The target was a bacterial protein containing a BamE domain, a family named after an outer membrane protein assembly factor. The binder was a nanobody (VHH) of 120 residues.

Target sequence: MVSTLTILTFYPSCTTAQDDEILMLQKKISELENRIKELEGILMIYKEPEKILSETGQGWQNKKNWRSLKPGMTEEQVRAVLGEPIKRINGIKTLWYYPNIFSSYVSFDENGRLTMWNEP

Starting nanobody sequence: QVQLQESGGGLVQPGGSLRLSCAASGSFYYIWLMGWYRQAPGKQREQVATIFDDEDTVYADSVKGRFTISRDNAKNTVYLQMNSLKPEDTAVYYCNALASLSDGKLEFSWGQGTQVTVSS

The predicted pose of the binder on its target:
């Protein structure tokens, strides 16, 4: 039989060491999170202007984004590339209108799949 | 093919009014929108006003409250009432339309433009 005194002396010392290690790891996590945020900011500076316009919801102003469209894209995929249209027309066809310098549209079939568009 | 014929341009003093008309003719099945763009010397072409098949309208901020777009569906004609004209409104005004053509194409068509000059 193990003595009650021996059992009591083994348990308290491990808790203090683990608490210090957890605190140090938490500090490291915070430092790494700050570094990730800084690196993400640097990466945004090197991104092409077309990518920045897409991420701000104004991708329709960039001609390269129009050239990346492919038949069969969903409305969500088109919105991610071009951003919100100024007008959505829902009738015999679903059309999205963008007021580019030469006017542009995209159209979708009854299943919400991209079918036609004009490139600016 | 859609042919667009503009009329109503001219020379007017500041504070005056003009009414532009644009009549659509040709081989089309349905007109989704009609509108007006303008281009001043040395500037990019810009949207002025657009009216959609549901009669919703969109205006450039610089013309809101002064210009009114309307249409006559029976004549496939769009009108632009321009009031309180300013020298900054001087431009060539172009009519456009997005139409489903009889051959199944969906295209923007443009008029040849009509000159509006606002000068004292």
């Amino acid at each position: 039989m193990v003595s009650t005194l021996t059992i009591l002396t083994f348990y308290p010392s491990c808790t203090t060491a683990q608490d210090d290690e957890i605190l140090m790891l938490q500090k490291k996590i915070s430092e790494l999170e700050n570094r990730i945020k800084e690196l993400e900011g640097i990466l945004m500076i090197y991104k092409e202007p077309e990518k920045i316009l897409s991420e701000t919801g104004q991708g329709w102003q960039n001609k390269k984004n129009w050239r990346s469209l492919k038949p069969g894209m969903t409305e969500e995929q088109v919105r991610a590339v071009l951003g919100e249209p100024i007008k959505r027309i829902n009738g015999i066809k679903t059309l999205w209108y963008y007021p580019n310098i030469f006017s542009s549209y995209v159209s979708f079939d009854e299943n919400g799949r991209l079918t036609m568009w004009n490139e600016p | 093919q859609v042919q667009l014929q503009e009329s109503g341009g001219g020379l007017v003093q500041p504070g005056g009014s003009l009414r532009l008309s644009c009549a659509a003719s040709g081989s089309f099945y349905y007109i989704w929108l009609m509108g007006w763009y303008r281009q001043a010397p040395g500037k990019q072409r810009e949207q002025v006003a657009t009216i959609f098949d549901d009669e919703d309208t969109v205006y450039a901020d610089s013309v809101k409250g002064r210009f009114t777009i309307s249409r006559d569906n029976a004549k496939n004609t769009v009108y632009l009432q321009m009031n309180s004209l300013k020298p900054e409104d001087t431009a060539v005004y172009y009519c456009n339309a997005l139409a489903s053509l009889s051959d199944g194409k969906l295209e923007f068509s443009w008029g040849q433009g009509t000159q509006v000059t606002v000068s004292s």

The site combined strand residues of the target, including K87, I89, L95, Y97, Y105 and M116, with loops at G91 to K93 and P99 to S103. Numbering runs sequentially along each chain and follows no antibody scheme.

All structures and effects described here were computed, and none was measured in an experiment. Each variant was made from and compared with the incumbent, the best design so far, which was initially the starting nanobody. Edits always refer to the binder.

## Variant 1: L106F

The read on L106F was a probable large loss in predicted affinity. In the incumbent, CDR3 residue L106 lay against target Y105 and M116, and its backbone made a hydrogen bond to that tyrosine. Phenylalanine kept the hydrophobic character but added a rigid ring, which may have fitted the space poorly. The variant could not be placed reliably on the target.

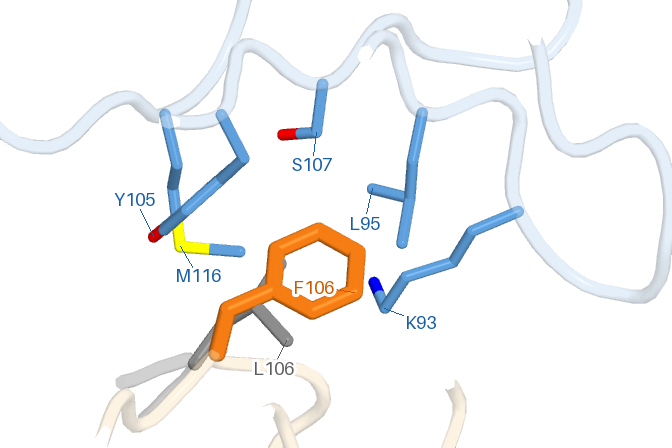
L106F overlaid on the incumbent's pose near target Y105 and M116, with the old side chain gray, the new one orange and target residues blue. Each close-up shows one of several predicted models, with close polar atoms joined by dashes; the text goes by what most predictions agree on, which may be fewer bonds.

## Variant 2: F52L

Predicted affinity following F52L, with the incumbent as reference, decreased sharply. The ring of F52, in CDR2, had rested against target K87, I89 and Y97. Leucine offers a smaller, branched surface that may not have spanned this patch, although no dependable model of the complex emerged to confirm it.

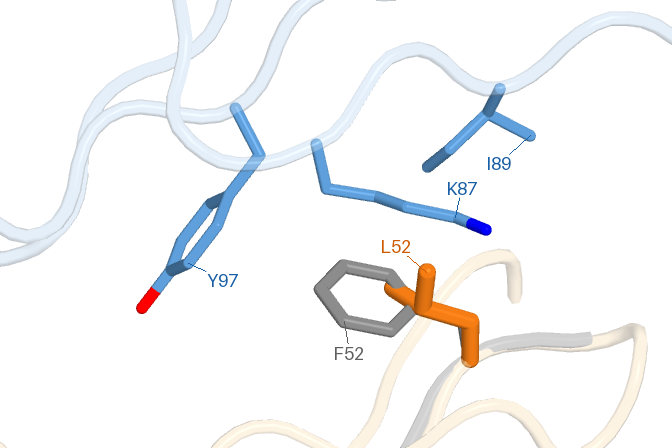
F52L overlaid on the incumbent's pose, with target K87, I89 and Y97.

## Variant 3: L106Y+F108L

All told, the L106Y+F108L variant was predicted to bind much more weakly. Besides replacing the leucine on target Y105 and M116, it removed the CDR3 ring that had touched target Y97, S103, S104, Y105 and N118. The binding arrangement became uncertain, and this variant alone could not apportion the loss between the edits.

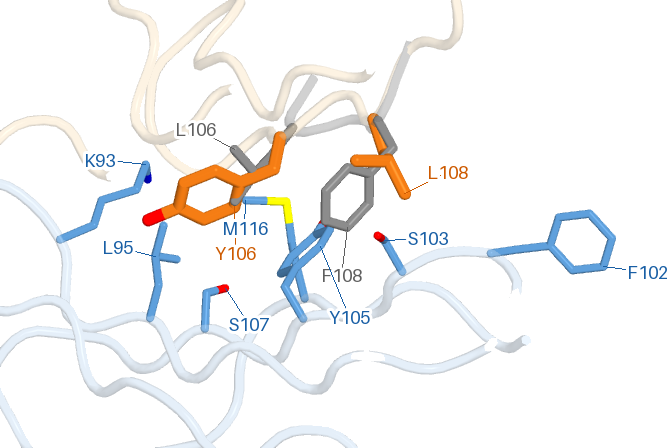
L106Y+F108L overlaid on the incumbent's pose, with target residues including S103, Y105 and M116.

## Variant 4: L33A+L98F

With L33A+L98F, the modelled complex was far less stable. L33 in CDR1 had contacted target Y97, and L98 in CDR3 had contacted target Y105. Alanine could have left a gap beside one tyrosine, or phenylalanine could have crowded the other. Neither edit was tested alone, and the variant had no trustworthy pose.

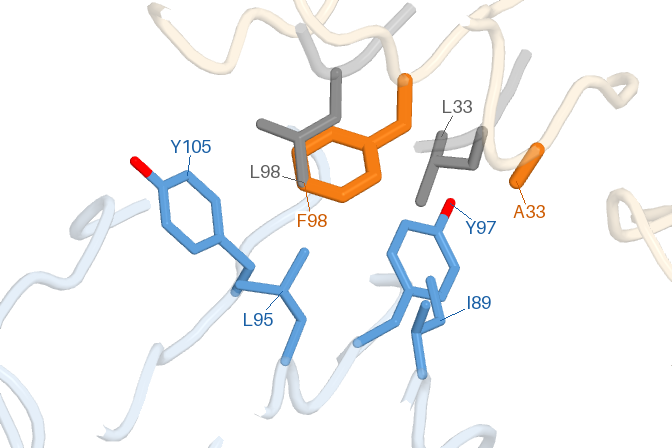
L33A+L98F with target I89, L95, Y97 and Y105.

## Variant 5: L106G+F108I

L106G+F108I most likely meant a steep loss in computed affinity. Glycine removed the side chain that had covered target Y105 and M116 and probably loosened CDR3. Isoleucine put a β-branched group where the F108 ring had lain along target S103 to Y105. Either could have been responsible, and the model did not settle on a clear binding mode.

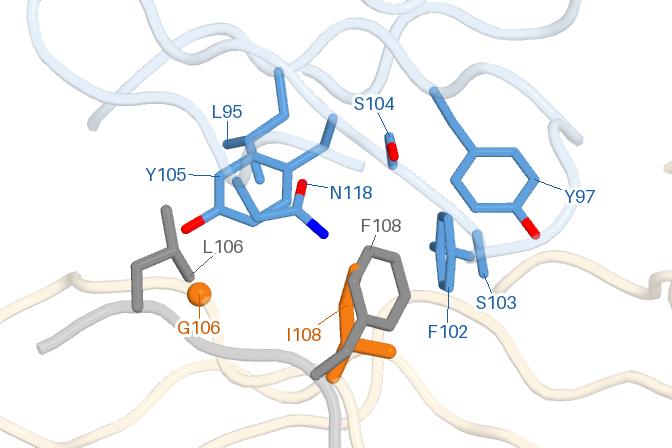
L106G+F108I with target residues including Y97, S103, Y105 and N118.

## Variant 6: L106Y

Relative to the incumbent, predicted affinity decreased after L106Y. The leucine's contacts with target Y105 and M116 gave way to an uncertain pose. Taken with L106F, the result suggested that this spot accommodated a branched aliphatic side chain better than an aromatic ring.

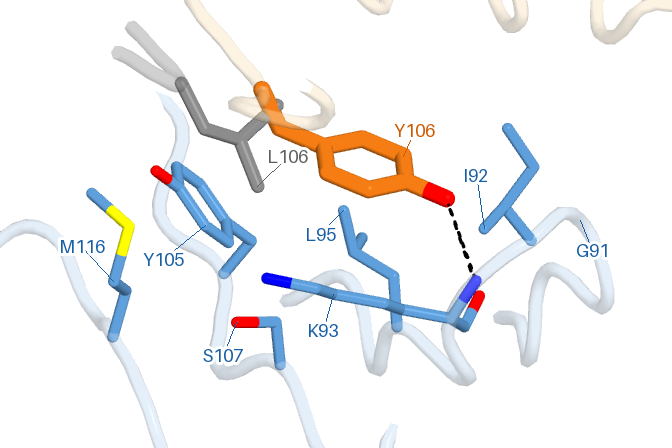
L106Y with target residues including K93, L95, Y105 and M116.

## Variant 7: F108L

On balance, the F108L variant was expected to bind more weakly. Leucine gave up the ring's broad contact around target S103 to Y105 and offered no polar group in return, which may explain the loss. The complex was too uncertain to assign new contacts. Each half of variant 3 had now proved unfavorable in the predictions, though less so than the pair.

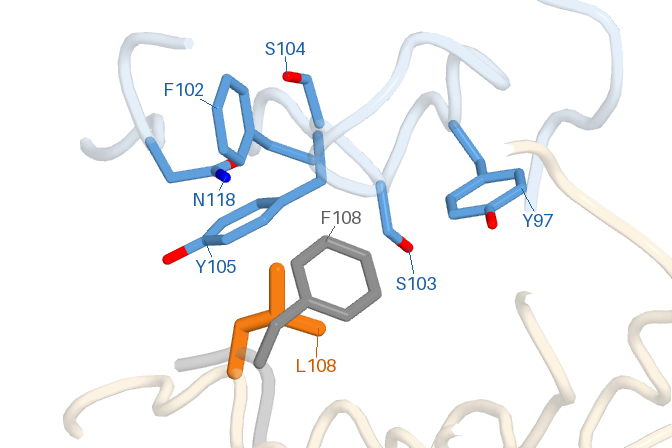
F108L with target Y97, F102 to Y105 and N118.

## Variant 8: D54A

Once the binder acquired D54A, the complex was computed to be less stable. D54 in CDR2 had formed a salt bridge with target K87, whereas alanine kept no consistent contact with the target. Binder D56 also paired with that lysine in the incumbent, but one carboxylate apparently could not do the work of both.

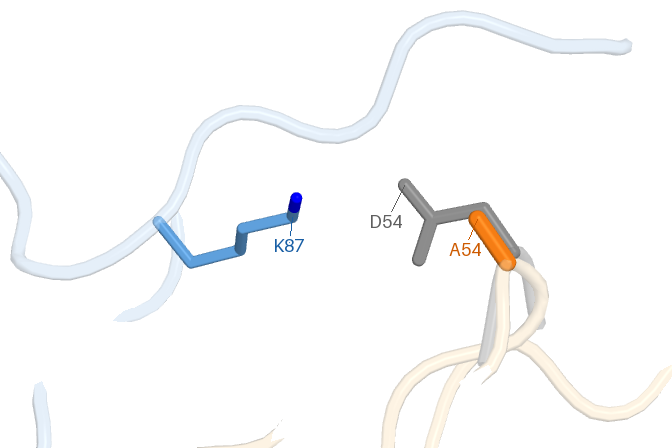
D54A beside target K87.

## Variant 9: F108N

The read on F108N was a probable gain in predicted affinity. In place of the ring's packing, asparagine made hydrogen bonds to the backbone of target F102 and S103. Elsewhere, framework residue R45 gained a hydrogen bond to the backbone of target I101, while binder L106 lost its backbone bond to target Y105.

Exposed backbone in a loop offers polar partners that an amide can satisfy and a hydrocarbon cannot. That plausibly explains why asparagine succeeded where the similarly sized leucine had not. F108N was carried forward in the new incumbent.

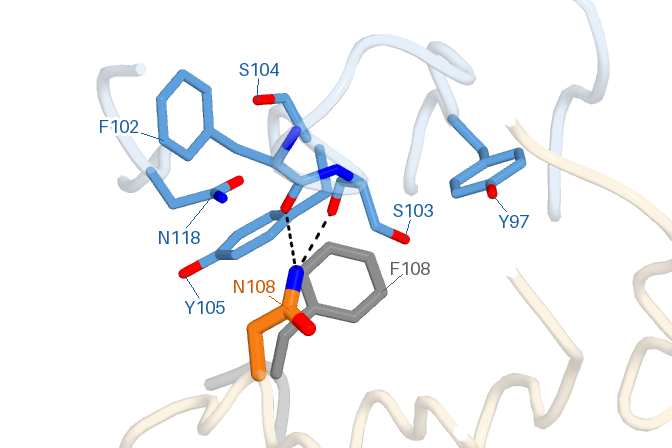
F108N with target Y97, F102 to Y105 and N118.

## Variant 10: W32G+L106Y

Against the new incumbent, predicted affinity following W32G+L106Y dropped steeply. W32 in CDR1 had covered target I89, K93 and L95, and L106 now lay against target K93 and Y105. Glycine stripped away a large hydrophobic surface, while tyrosine repeated an edit that had fared poorly on the starting design. No reliable pose resulted, and the share due to W32G remained unknown.

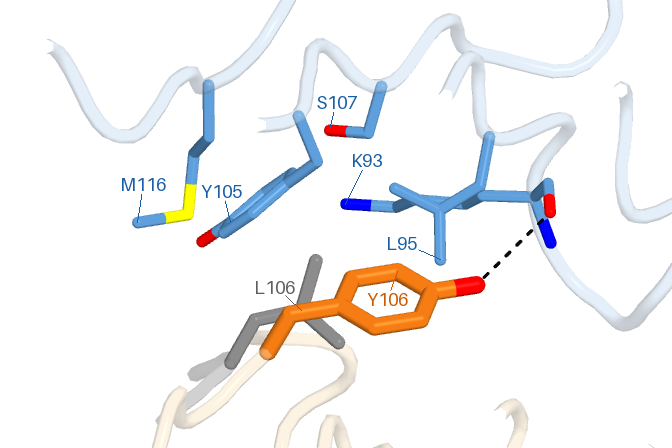
The L106Y edit of this variant, with target K93, L95, Y105, S107 and M116.

## Variant 11: W32Y

All told, the W32Y variant was predicted to bind about as well as the incumbent. Tyrosine touched target I89, K93 and L95 just as tryptophan had, and nearby binder Y30 picked up a contact with target I92. A single aromatic ring seemed sufficient for this patch. With no clear gain, the incumbent stayed.

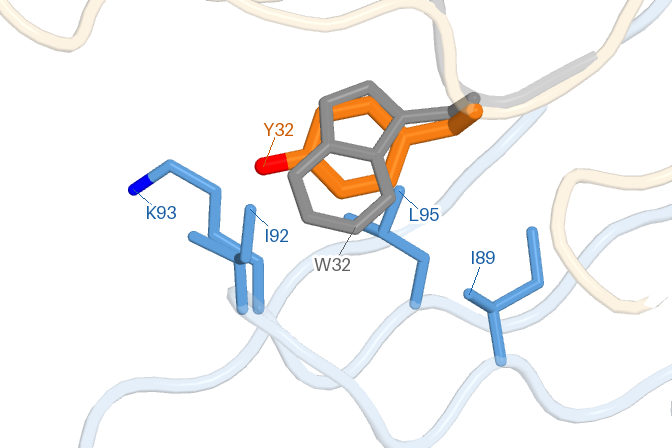
W32Y with target I89, I92, K93 and L95.

## Variant 12: F52I

With F52I in the binder, the complex was expected to be much less stable. The contacts of F52 with target K87, I89 and Y97 were replaced by an unresolved binding mode. Isoleucine and leucine had now both fared badly, suggesting that hydrophobicity was not enough here and that the ring's size or flatness mattered.

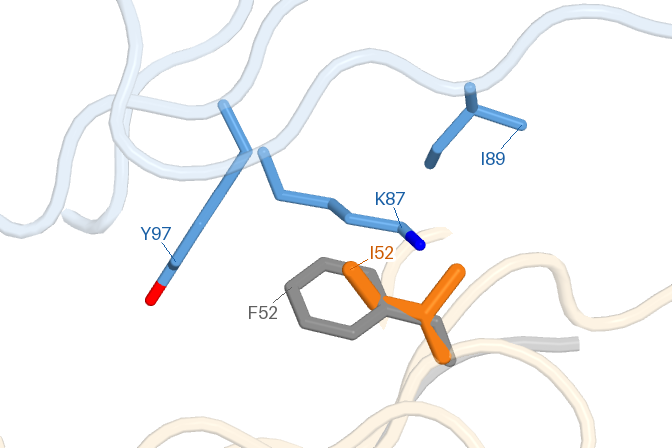
F52I overlaid on the incumbent's pose, with target K87, I89 and Y97.

## Variant 13: D56E

D56E came out as a probable large loss in computed affinity. Like aspartate, glutamate lay against target K87 and formed a salt bridge with it, but binder T50 lost its contact with target Y97. The extra methylene may have nudged CDR2 out of position. The contacts did not fully explain so large a drop.

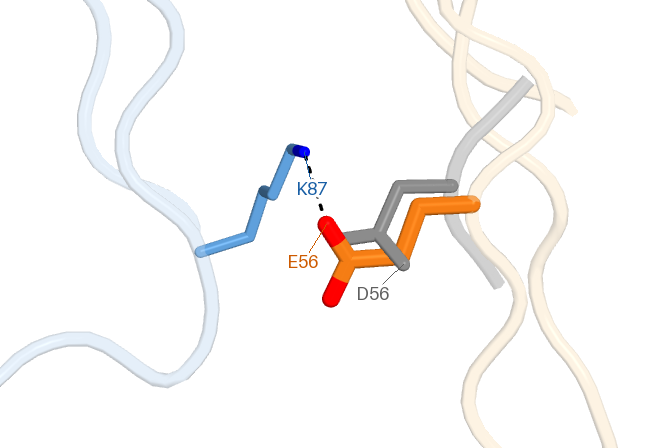
D56E beside target K87.

## Variant 14: W32Y+G104D

Predicted affinity following W32Y+G104D increased over that of the incumbent. Y32 again kept the contacts with target I89, K93 and L95, and binder Y30 again reached target I92. In CDR3, G104 had only grazed target K93, and D104 only grazed target M116.

Because W32Y alone had made little difference on the same incumbent, the gain pointed to G104D, at least in combination with Y32. Its marginal contacts did not explain the effect, though replacing glycine may have restrained the loop in a useful shape. Both edits were carried forward.

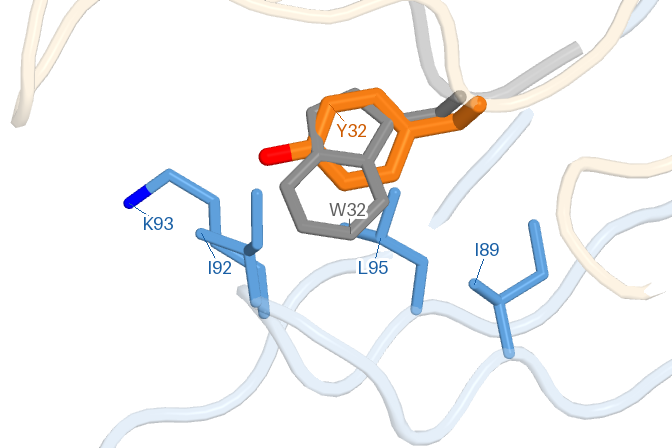
The W32Y edit of this variant, with target I89, I92, K93 and L95.

## Variant 15: Y30W

Overall, the Y30W variant was modelled as binding more weakly. Y30 in CDR1 had rested on target I92, but tryptophan found no lasting contact, and binder Y32 lost touch with target K93. The bulkier ring may have fitted poorly beside this target loop and disturbed its CDR1 neighbor.

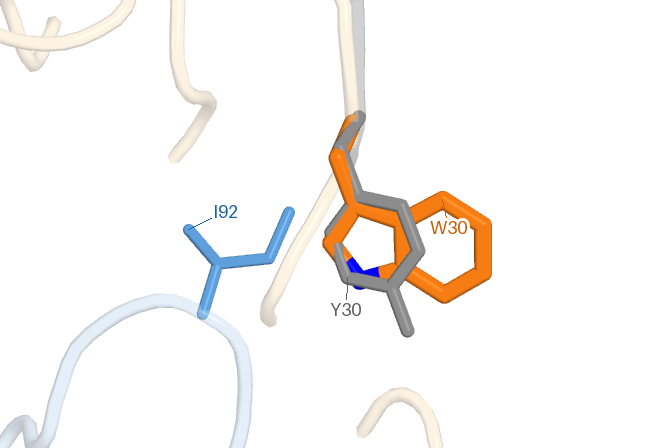
Y30W beside target I92.

## Variant 16: Y32W+F52Y

After Y32W+F52Y, the predicted complex was far less stable. The first edit restored tryptophan over target I89, K93 and L95, and the second added a hydroxyl to the ring on target K87, I89 and Y97. The variant could not be positioned with confidence. Since tryptophan and tyrosine had earlier performed alike at position 32, F52Y was the likelier cause, perhaps through a poorly accommodated hydroxyl, but it was not tested alone.

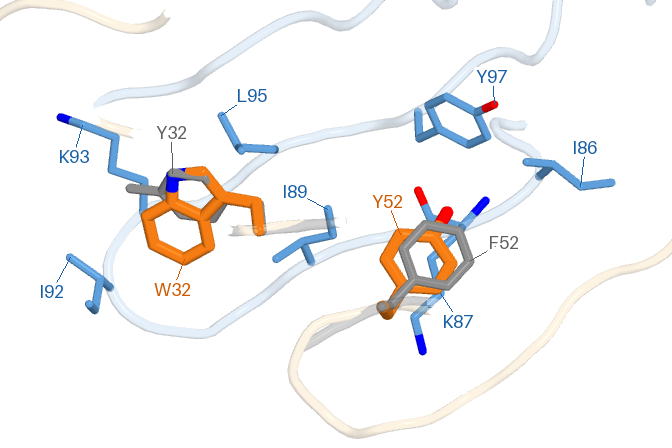
Y32W+F52Y overlaid on the incumbent's pose, with target residues including K87, I89, L95 and Y97.

## Variant 17: D56Q+L106M

The read on D56Q+L106M was a probable loss in predicted affinity. Glutamine exchanged the salt bridge and packing with target K87 for a neutral hydrogen bond. Methionine retained target Y105 and M116 but touched target L95 instead of K93. The lost charge pairing was a plausible cause, although the two edits were not separated.

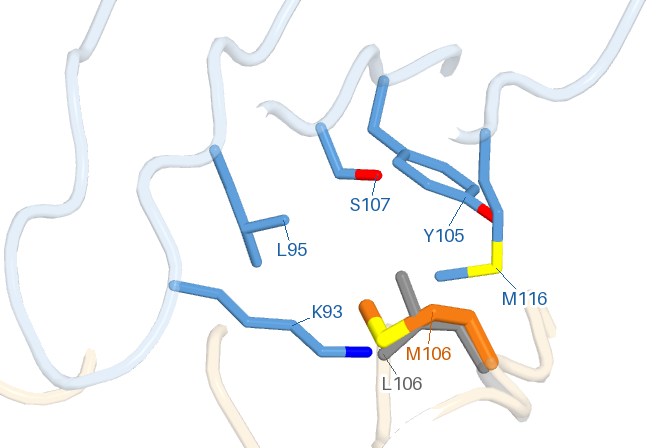
The L106M edit of this variant, with target K93, L95, Y105, S107 and M116.

## Variant 18: L33F

With the incumbent as reference, computed affinity increased following L33F. Leucine had touched only target Y97, whereas phenylalanine reached both Y97 and I89. Binder Y32 also gained a contact with target I92. The larger ring probably filled out the hydrophobic patch that it shared with binder Y32 and F52, and the edit was kept.

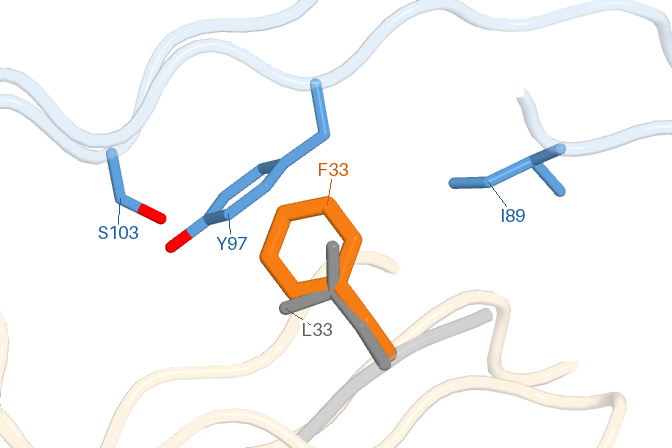
L33F with target I89, Y97 and S103.

## What the predictions favored

The best design overall was variant 18, which carried W32Y+L33F+G104D+F108N. It had a confidently modelled interface and was predicted to bind far better than the starting nanobody.

Final nanobody sequence: QVQLQESGGGLVQPGGSLRLSCAASGSFYYIYFMGWYRQAPGKQREQVATIFDDEDTVYADSVKGRFTISRDNAKNTVYLQMNSLKPEDTAVYYCNALASLSDDKLENSWGQGTQVTVSS

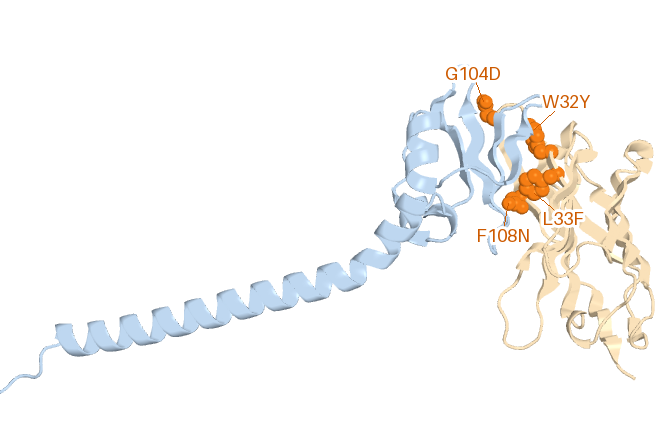
The whole final complex, with the target pale blue, the binder pale orange and the side chains that differ from the start as orange spheres.

The predictions favored aromatic cover for target I89, L95 and Y97, supplied by tyrosine or tryptophan at binder position 32 and phenylalanine at 33 and 52. Tyrosine suited position 30 beside target I92. Target K87 was best served by aspartates at both 54 and 56, where even a charge-preserving change to glutamate at 56 was costly.

In CDR3, the models preferred leucine at 106 against target K93, Y105 and M116, and aspartate over glycine at 104, as tested alongside Y32. Position 108 did best with asparagine, which bonded to the backbone of target F102 and S103 and, in the final design, to target N118. Binder Y37, R45, T50 and N96 added hydrogen bonds to target Y97 and the N100 to S103 loop, and W110 lay against target F102, but these positions were never varied.

The changes to avoid, according to the predictions, were rings at 106, leucine or isoleucine at 52, leucine at 108, tryptophan at 30, and shortening or lengthening the acidic side chains that paired with target K87, as in D54A and D56E.